The antibody Fv studied here covers a largely helical surface of a MazG-like family protein from Gammaproteobacteria. The surface is rich in glutamates, with a few basic residues and a nonpolar patch formed by a tryptophan and small aliphatic side chains. Nothing is measured in a lab: the structures are computed, and each effect is judged by a structure prediction model's interface score.

Target sequence: MGLGDAAKFQFVHKSLEFKHPEKLKKHLLTEALVSTMNEMISQDEKWGSDRELSSFVWNAILVEEVGEVSKAILEKEGLREELVQVAAVALQWIENIDRNNR

Starting design: VH: QVQLVQSGAEVKKPGSSVKVSCKASGGSIVDKFISWVRQAPGQGLEWMGGIFLMLGFINYAQKFQGRVTITADESTSTAYMELSSLRSEDTAVYYCARGNRLHSIRNGFDIWGQGTMVTVSS VL: DIQMTQSPSTLSASVGDRVTITCRASQSIKKYLAWYQQKPGKAPKLLIYKAKKLESGVPSRFSGSGSGTEFTLTISSLQPDDFATYYCQQALRFPLTFGGGTKVEIK

Co-folded model of the target and the binder:
């Protein structure tokens, strides 16, 4: 995907509004966001895209991943990866909510 | 402790179907990934497919696509695997196995059923 | 599909020996590898997940290492109870696939 394709994605999502666009550059396409997006894609490939799960199910998944974060801290290994998992689940849950509000 | 208890051994004729059950005692099958793995005599392990009811998810290995059907019944805590159009090569021990995560297969299978021998007479 | 290749297929060893079993994936599976022990007539038993994490109740003489495409299972001092067949399994993506197995026999 070239630079023009990235700009095209931004324009296609014109319904998205940034309160402080002059401050956005700091956060755009950071390693953390890229890792999270890649994990969301991997989860879609594994389990299917646009999943329709209840908030109870989404919350159970999220809490389980938070538990893995705690385990990673205690084991002194894999913290970044488990946080990426937490972020991916949270974003996919928000996306499910947004689909149902359309 | 959660245990997976499978139905008993079966002897089948070529061309018929078999349905093997896997009952979870001491726990639920809804919130875990339940897989089916077979092992021909003297051979290795082969993943056939699995079901994750909480996620509304079913997946089959391509080799078994069209012949295998995996289902689960929440009210009885029982998963089922049905294999149709049986041939002698399907003679194997069939295992059910459980993952330990709500939405992940990454931890492997921590609980296995005792296995069900299916013999297809040639 | 991700193919898993184990070596050796058979290994002869004595009690007390250090045993190493190798598993290779046809493409990167990161750290998402499990090891199982299986005795004749019994179901497989999970030993290690995520390449090196020991399952509860598994003796500390078992250890795992590796990432990407190359993985090892090590038994630091083989015990009589350890004579069995060992399988690796990639746990990254469907279809889940197993190695061909390594039978550890009495020398």
């Amino acid at each position: 995907m070239g630079l023009g394709d990235a700009a095209k994605f931004q324009f296609v999502h014109k319904s998205l509004e940034f309160k402080h666009p002059e401050k956005l550059k700091k956060h755009l396409l950071t390693e953390a966001l890229v890792s999270t997006m890649n994990e969301m894609i991997s989860q879609d490939e594994k389990w299917g895209s646009d999943r329709e799960l209840s908030s109870f199910v989404w919350n159970a998944i999220l809490v389980e991943e938070v538990g893995e974060v705690s385990k990673a801290i205690l084991e002194k290994e894999g913290l970044r990866e488990e946080l990426v998992q937490v972020a991916a689940v949270a974003l996919q849950w928000i996306e499910n909510i947004d689909r149902n509000n359309r | 402790q959660v245990q997976l208890v499978q139905s008993g051994a079966e002897v089948k004729k070529p061309g018929s179907s078999v349905k093997v059950s896997c009952k979870a005692s001491g726990g639920s099958i809804v919130d875990k990934f339940i897989s089916w793995v077979r092992q021909a005599p003297g051979q290795g392990l082969e993943w056939m497919g699995g079901i994750f009811l909480m996620l509304g998810f079913i997946n089959y290995a391509q080799k078994f696509q069209g012949r295998v059907t995996i289902t689960a019944d929440e009210s009885t805590s029982t998963a089922y695997m049905e294999l149709s159009s049986l041939r002698s090569e399907d003679t194997a021990v069939y295992y059910c196995a459980r993952g330990n995560r709500l939405h992940s297969i990454r931890n492997g299978f921590d609980i296995w059923g005792q296995g069900t021998m299916v013999t297809v007479s040639s | 599909d991700i193919q898993m290749t184990q070596s050796p297929s058979t290994l002869s060893a004595s009690v007390g020996d250090r045993v190493t079993i190798t598993c290779r994936a046809s493409q990167s599976i990161k750290k998402y590898l499990a090891w199982y022990q299986q005795k004749p007539g019994k179901a497989p038993k999970l030993l290690i997940y995520k390449a090196k994490k020991l399952e509860s109740g598994v003796p500390s003489r078992f250890s795992g290492s590796g990432s990407g495409t190359e993985f090892t299972l090590t038994i630091s001092s083989l015990q009589p109870d350890d004579f069995a067949t060992y399988y690796c399994q990639q746990a990254l993506r469907f279809p889940l696939t197993f190695g061909g197995g390594t039978k550890v026999e009495i020398k």

Numbering runs sequentially along each chain. Binder residues are marked heavy-chain or light-chain, and all others belong to the target. At the start, CDR-H2 lies against W47 and V57, CDR-H3 reaches A60, I61 and the acidic E64, E65 and E68, and light-chain lysines pair with E75, E77, E81 and E82. Each variant is built on, and compared with, the best design so far, called the working design.

The first variant combines heavy-chain R101→P with light-chain K31→T and F94→Y, and is predicted to be strongly deleterious. The arginine in CDR-H3 had formed salt bridges with E64, E65 and E68, the lysine had paired with E81, and the phenylalanine had rested against K46 and W47. The variant cannot be placed reliably, so its contacts are unknown. Lost charge pairing or a proline-distorted loop could be responsible.

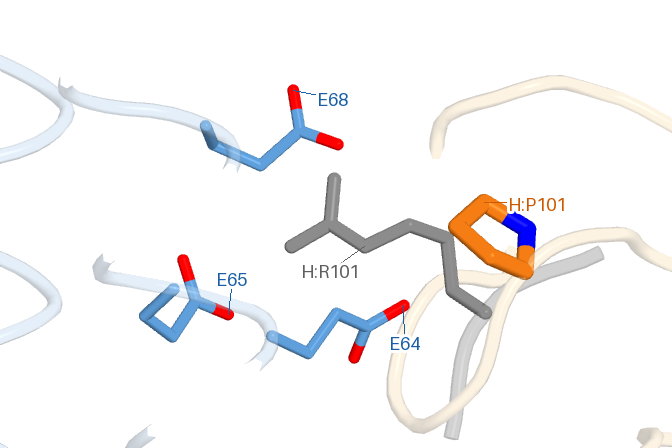
Heavy-chain R101→P near E64, E65 and E68, with the old side chain gray, the new one orange and target residues blue. These views use one predicted model apiece and draw its polar contacts as dashes; a bond that most other predictions lack is treated as absent in the text.

Heavy-chain M54→Y with light-chain Y49→F and F94→H is inferior by the score. The methionine in CDR-H2 had touched V57, the framework tyrosine had grazed K71, and the phenylalanine in CDR-L3 had covered K46 and W47. Again the binding arrangement is uncertain. A bulkier ring beside V57 or a more polar one beside W47 may fit poorly.

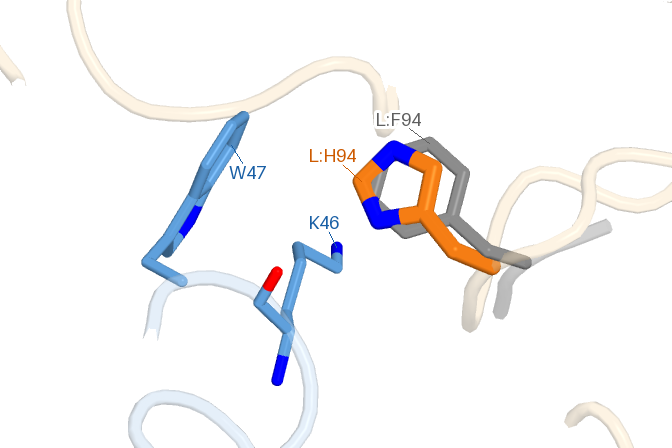
Light-chain F94→H beside K46 and W47.

Heavy-chain I105→T, together with light-chain K52→N and L92→D, is predicted to be beneficial. The isoleucine in CDR-H3 had contacted W47; threonine keeps that contact, leans against K46 and hydrogen-bonds to it. The aspartate in CDR-L3 also bonds to K46, through a backbone hydrogen bond, where leucine had only brushed it. In CDR-L2, asparagine replaces the salt bridge to E77 with a hydrogen bond, while light-chain K53 picks up that salt bridge. Giving K46 polar partners plausibly helps, though no mutation is tested alone. All three enter the working design.

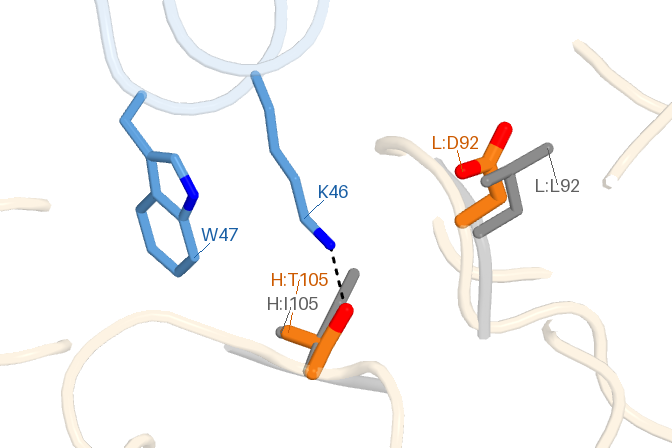
Heavy-chain I105→T and light-chain L92→D with K46 and W47.

With heavy-chain R101→K and R106→T plus light-chain Y49→R, the predicted effect is neutral. Lysine stays against E64 and E68, its salt bridge moving from E64 to E65. Threonine gives up arginine's salt bridge to E39 and hydrogen bond to Q85, but also removes a positive charge near K46, which may compensate. The new light-chain arginine loses tyrosine's hydrogen bond to K71 and only skims E75. The working design stands.

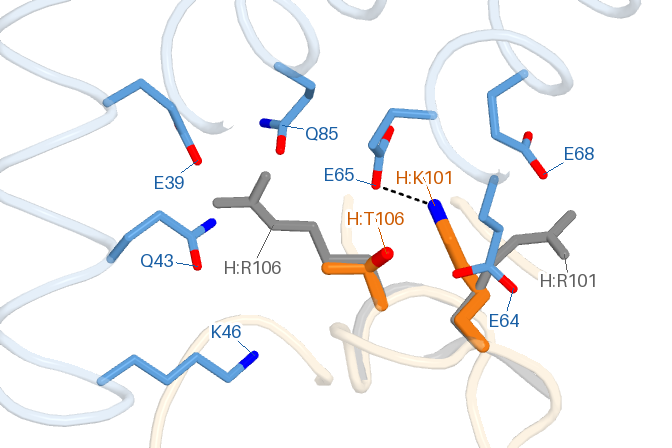
Heavy-chain R101→K and R106→T among E39, K46, E64, E65, E68 and Q85.

Heavy-chain H103→Y and R106→S with light-chain D92→Q leave the score about level. Tyrosine preserves histidine's hydrogen bond to R51 and contact with I61, though not its contact with W47, so another polar ring seems acceptable here. Serine makes no lasting contact, glutamine loses the backbone bond to K46, and heavy-chain T105 eases away from that lysine. A new salt bridge between light-chain R93 and E45 may offset these losses. None of the mutations is kept.

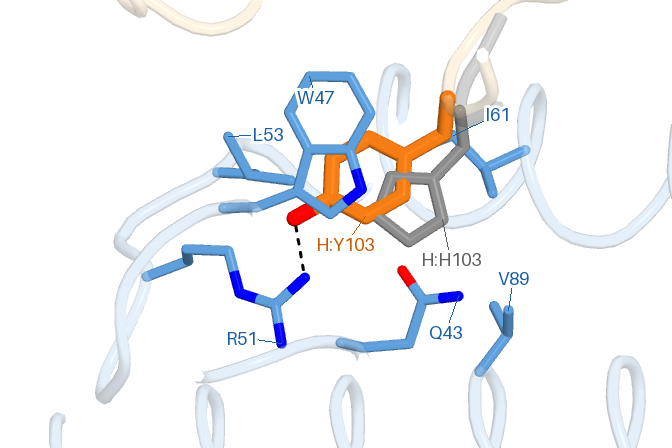
Heavy-chain H103→Y near W47, R51 and I61.

A variant carrying heavy-chain F57→D, R101→K and S104→R is predicted to bind far more weakly. No dependable structure of the complex emerges. The phenylalanine had lain against W47 and the serine at its edge, so the variant puts charged groups beside a large aromatic ring. That is a likelier cause than the lysine, which appeared earlier in a neutral variant.

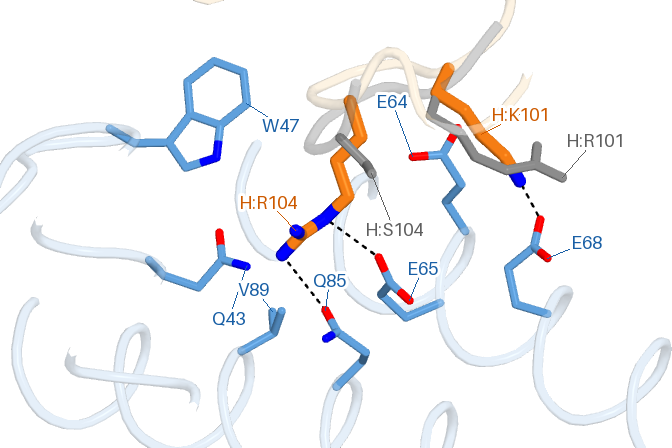
Heavy-chain R101→K and S104→R with W47, E64, E65 and E68.

Pairing heavy-chain H103→G with light-chain D92→G is predicted to be deleterious. Glycine cannot replace histidine's contacts with W47 and I61 or its bond to R51, and the light-chain backbone bond to K46 disappears. Heavy-chain L102 also loses side-chain contact with E64, as heavy-chain T105 does with K46. Glycines probably leave a gap and make the loops more flexible.

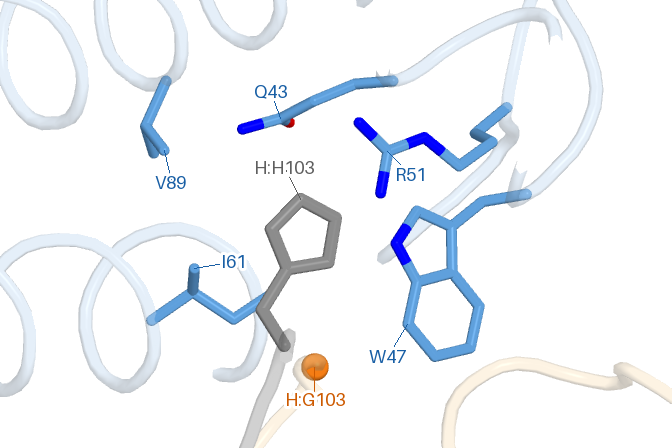
Heavy-chain H103→G near W47, R51 and I61.

On its own, heavy-chain L55→R is predicted to be neutral. The leucine in CDR-H2 had touched W47 and L53; arginine keeps W47 but brings its charge near R51. Heavy-chain H103 rearranges, exchanging its ring contact with W47 and bond to R51 for hydrogen bonds to W47, E64 and Q85. The changes appear to balance, and leucine stays.

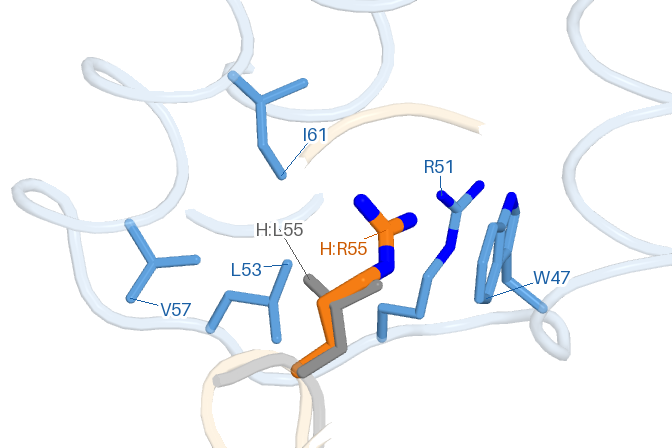
Heavy-chain L55→R beside W47, R51 and L53.

Heavy-chain L55→F, L102→P and H103→E together are inferior by the score. Phenylalanine extends leucine's nonpolar contacts to V57 and I61. Proline, however, loses the close fit against A60, I61 and E64, and lacks the amide hydrogen that may have supplied the backbone bond to E64. Glutamate abandons histidine's partners and sits against the like-charged E65, while contacts with E68 and K46 fall away elsewhere. The CDR-H3 changes probably outweigh any benefit from the larger ring.

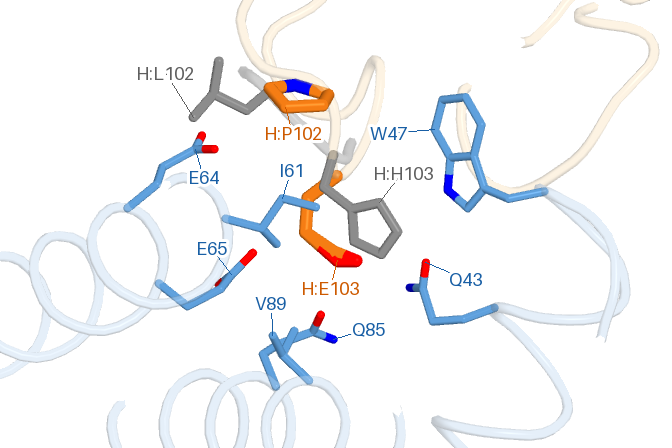
Heavy-chain L102→P and H103→E with W47, I61, E64 and E65.

Weaker binding is predicted for heavy-chain F57→I with light-chain N52→I. The heavy-chain isoleucine still meets W47, though without an aromatic face. The light-chain isoleucine touches E77 but cannot hydrogen-bond to it as asparagine did, and the salt bridge from light-chain K53 to E77 goes too. Leaving that carboxylate without polar partners may cost more than is gained from new contacts of heavy-chain F33 with W47 and light-chain K31 with E81.

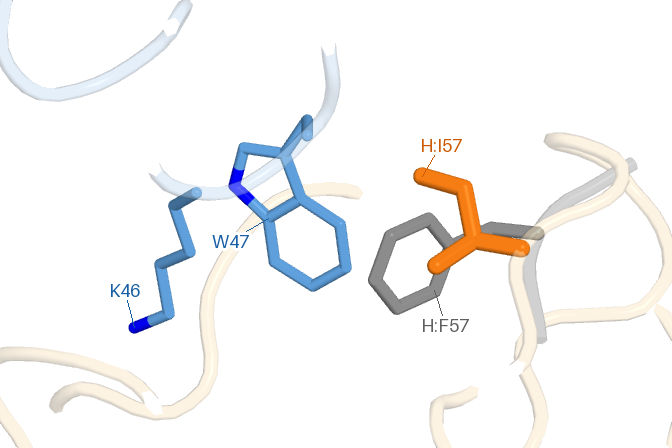
Heavy-chain F57→I next to K46 and W47.

The single mutation heavy-chain R101→N is neutral by the score. Asparagine swaps the salt bridge to E64 for a hydrogen bond and no longer reaches E68, while light-chain K31 regains its salt bridge to E81. A positive charge thus seems dispensable here when a hydrogen-bond donor remains. The working design retains arginine.

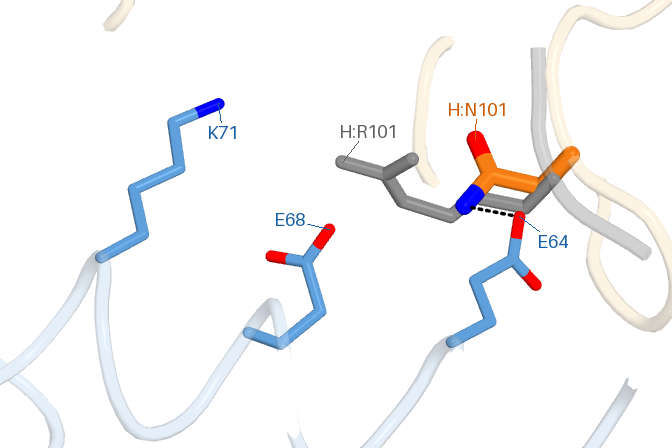
Heavy-chain R101→N near E64, E68 and K71.

Heavy-chain N100→P with light-chain E55→Q is predicted to bind more tightly. The contacts do not explain why: proline, like asparagine, only grazes E64, neither light-chain residue holds a steady contact, and heavy-chain R106 loses its bond to Q85. Proline may stiffen CDR-H3, and removing a negative charge may suit an acidic target. Both mutations are carried forward.

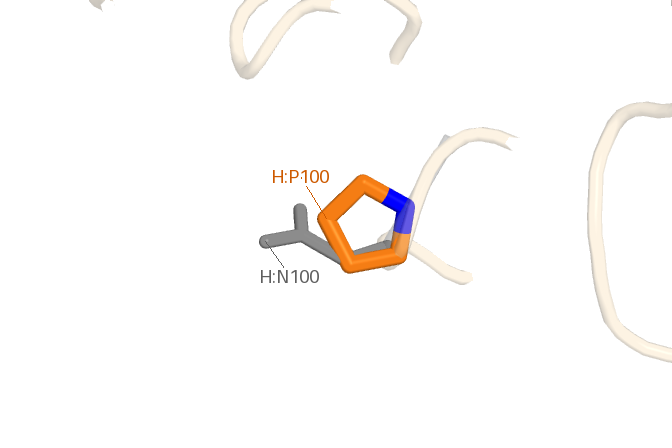
Heavy-chain N100→P, with no target residue close enough to be drawn.

For heavy-chain L102→I with light-chain Y49→L and F94→I, the prediction is strongly deleterious. The heavy-chain isoleucine reproduces leucine's contacts with A60 and E64, including the backbone bond, so the trouble may lie in the light chain. There, the bond to K71 vanishes, and isoleucine keeps phenylalanine's contact with K46 but loses W47. K46 also loses its hydrogen bonds to heavy-chain T105 and light-chain D92, gaining a backbone bond to light-chain A91 instead.

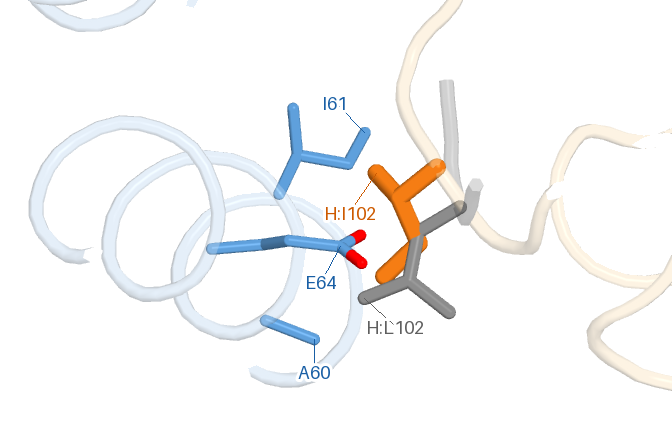
Heavy-chain L102→I against A60, I61 and E64.

Heavy-chain F52→H alone is superior by the score. Phenylalanine in CDR-H2 had pressed against W47, whereas histidine hardly reaches it. Nearby, heavy-chain F57 gains contact with K46, heavy-chain L102 shifts its side chain from E64 to I61, and heavy-chain H103 adds a backbone bond to E64, although heavy-chain T105 leaves W47. The smaller, more polar ring may let the neighboring loops settle better. It joins the working design.

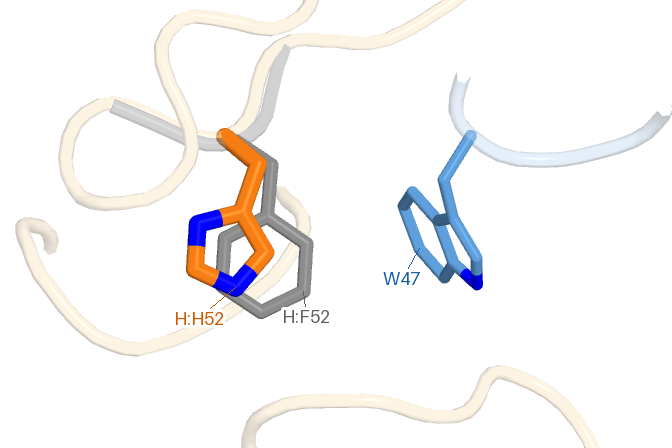
Heavy-chain F52→H beside W47.

The combination of heavy-chain L55→V, H103→T and S104→W is predicted to bind much more weakly. Valine falls short of W47 and only brushes L53. Threonine keeps I61 and hydrogen-bonds to E64, but loses histidine's contacts with W47 and R51. Tryptophan does reach W47, which serine scarcely did, yet heavy-chain T105 slips from K46. The added bulk seems a poor substitute for the side chains that were shortened.

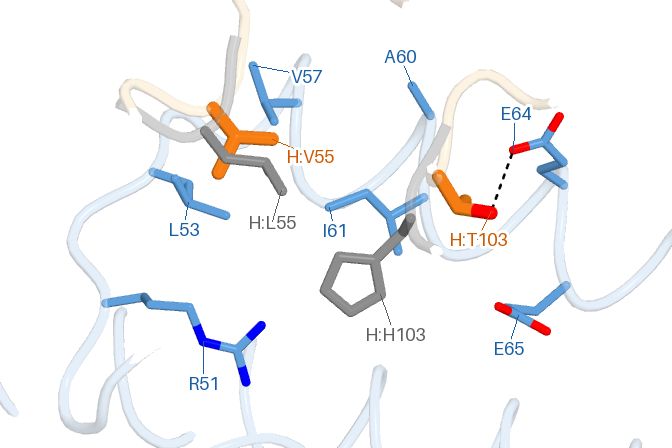
Heavy-chain L55→V and H103→T with R51, L53, I61 and E64.

Heavy-chain R101→K, S104→W and R106→N give a variant that is inferior by the score. Lysine remains beside E64 and E68 without arginine's salt bridges, and asparagine trades the E39 salt bridge for a hydrogen bond to K46. Tryptophan makes little more contact with W47 than serine did, and light-chain F94 loses that ring. Since both arginines were replaced in neutral variants, crowding by tryptophan is a reasonable but unproven explanation.

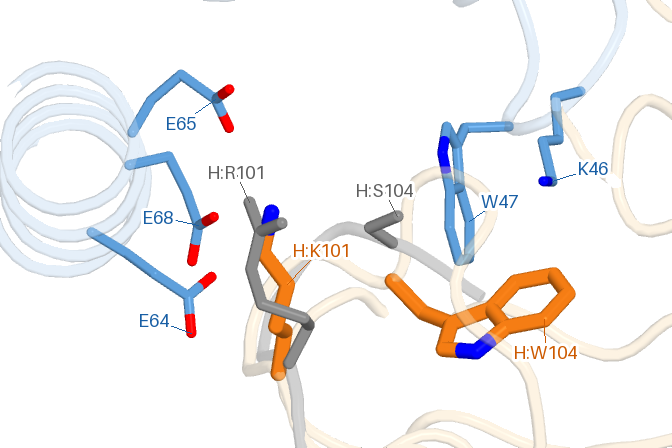
Heavy-chain R101→K and S104→W with K46, W47, E64, E65 and E68.

The best design overall carries heavy-chain F52→H, N100→P and I105→T with light-chain K52→N, E55→Q and L92→D. It is far superior to the start by the score, although its predicted interface is only moderately confident.

Final design: VH: QVQLVQSGAEVKKPGSSVKVSCKASGGSIVDKFISWVRQAPGQGLEWMGGIHLMLGFINYAQKFQGRVTITADESTSTAYMELSSLRSEDTAVYYCARGPRLHSTRNGFDIWGQGTMVTVSS VL: DIQMTQSPSTLSASVGDRVTITCRASQSIKKYLAWYQQKPGKAPKLLIYKANKLQSGVPSRFSGSGSGTEFTLTISSLQPDDFATYYCQQADRFPLTFGGGTKVEIK

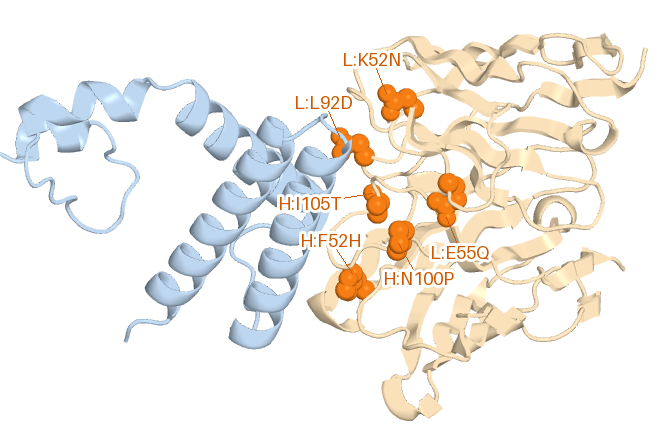
The final complex, with the target pale blue, the binder pale orange and the side chains that differ from the start as orange spheres.

On this target, the predictions favor surrounding W47 with aromatic and other nonpolar side chains, as heavy-chain F33, L55 and F57 and light-chain F94 do, while heavy-chain position 52 does better with histidine than phenylalanine. They favor polar partners for K46, such as heavy-chain T105 and light-chain D92. In CDR-H3, the favored arrangement is leucine at heavy-chain 102 against A60 and I61, a backbone bond to E64, and a polar ring at heavy-chain 103 reaching R51. The glutamates appear to want positive charges or hydrogen-bond donors: heavy-chain 101 accepts arginine or asparagine beside E64, and light-chain K50, N52 and K53 serve E68, E75, E77 and E82. Heavy-chain R106 seems replaceable.

The features to avoid are less certain, because they come from combined mutations. The predictions disfavor a large side chain at heavy-chain 104, proline at heavy-chain 101 or 102, a small or acidic residue at heavy-chain 103, a nonpolar residue facing E77, and replacing heavy-chain F57 or light-chain F94 beside W47.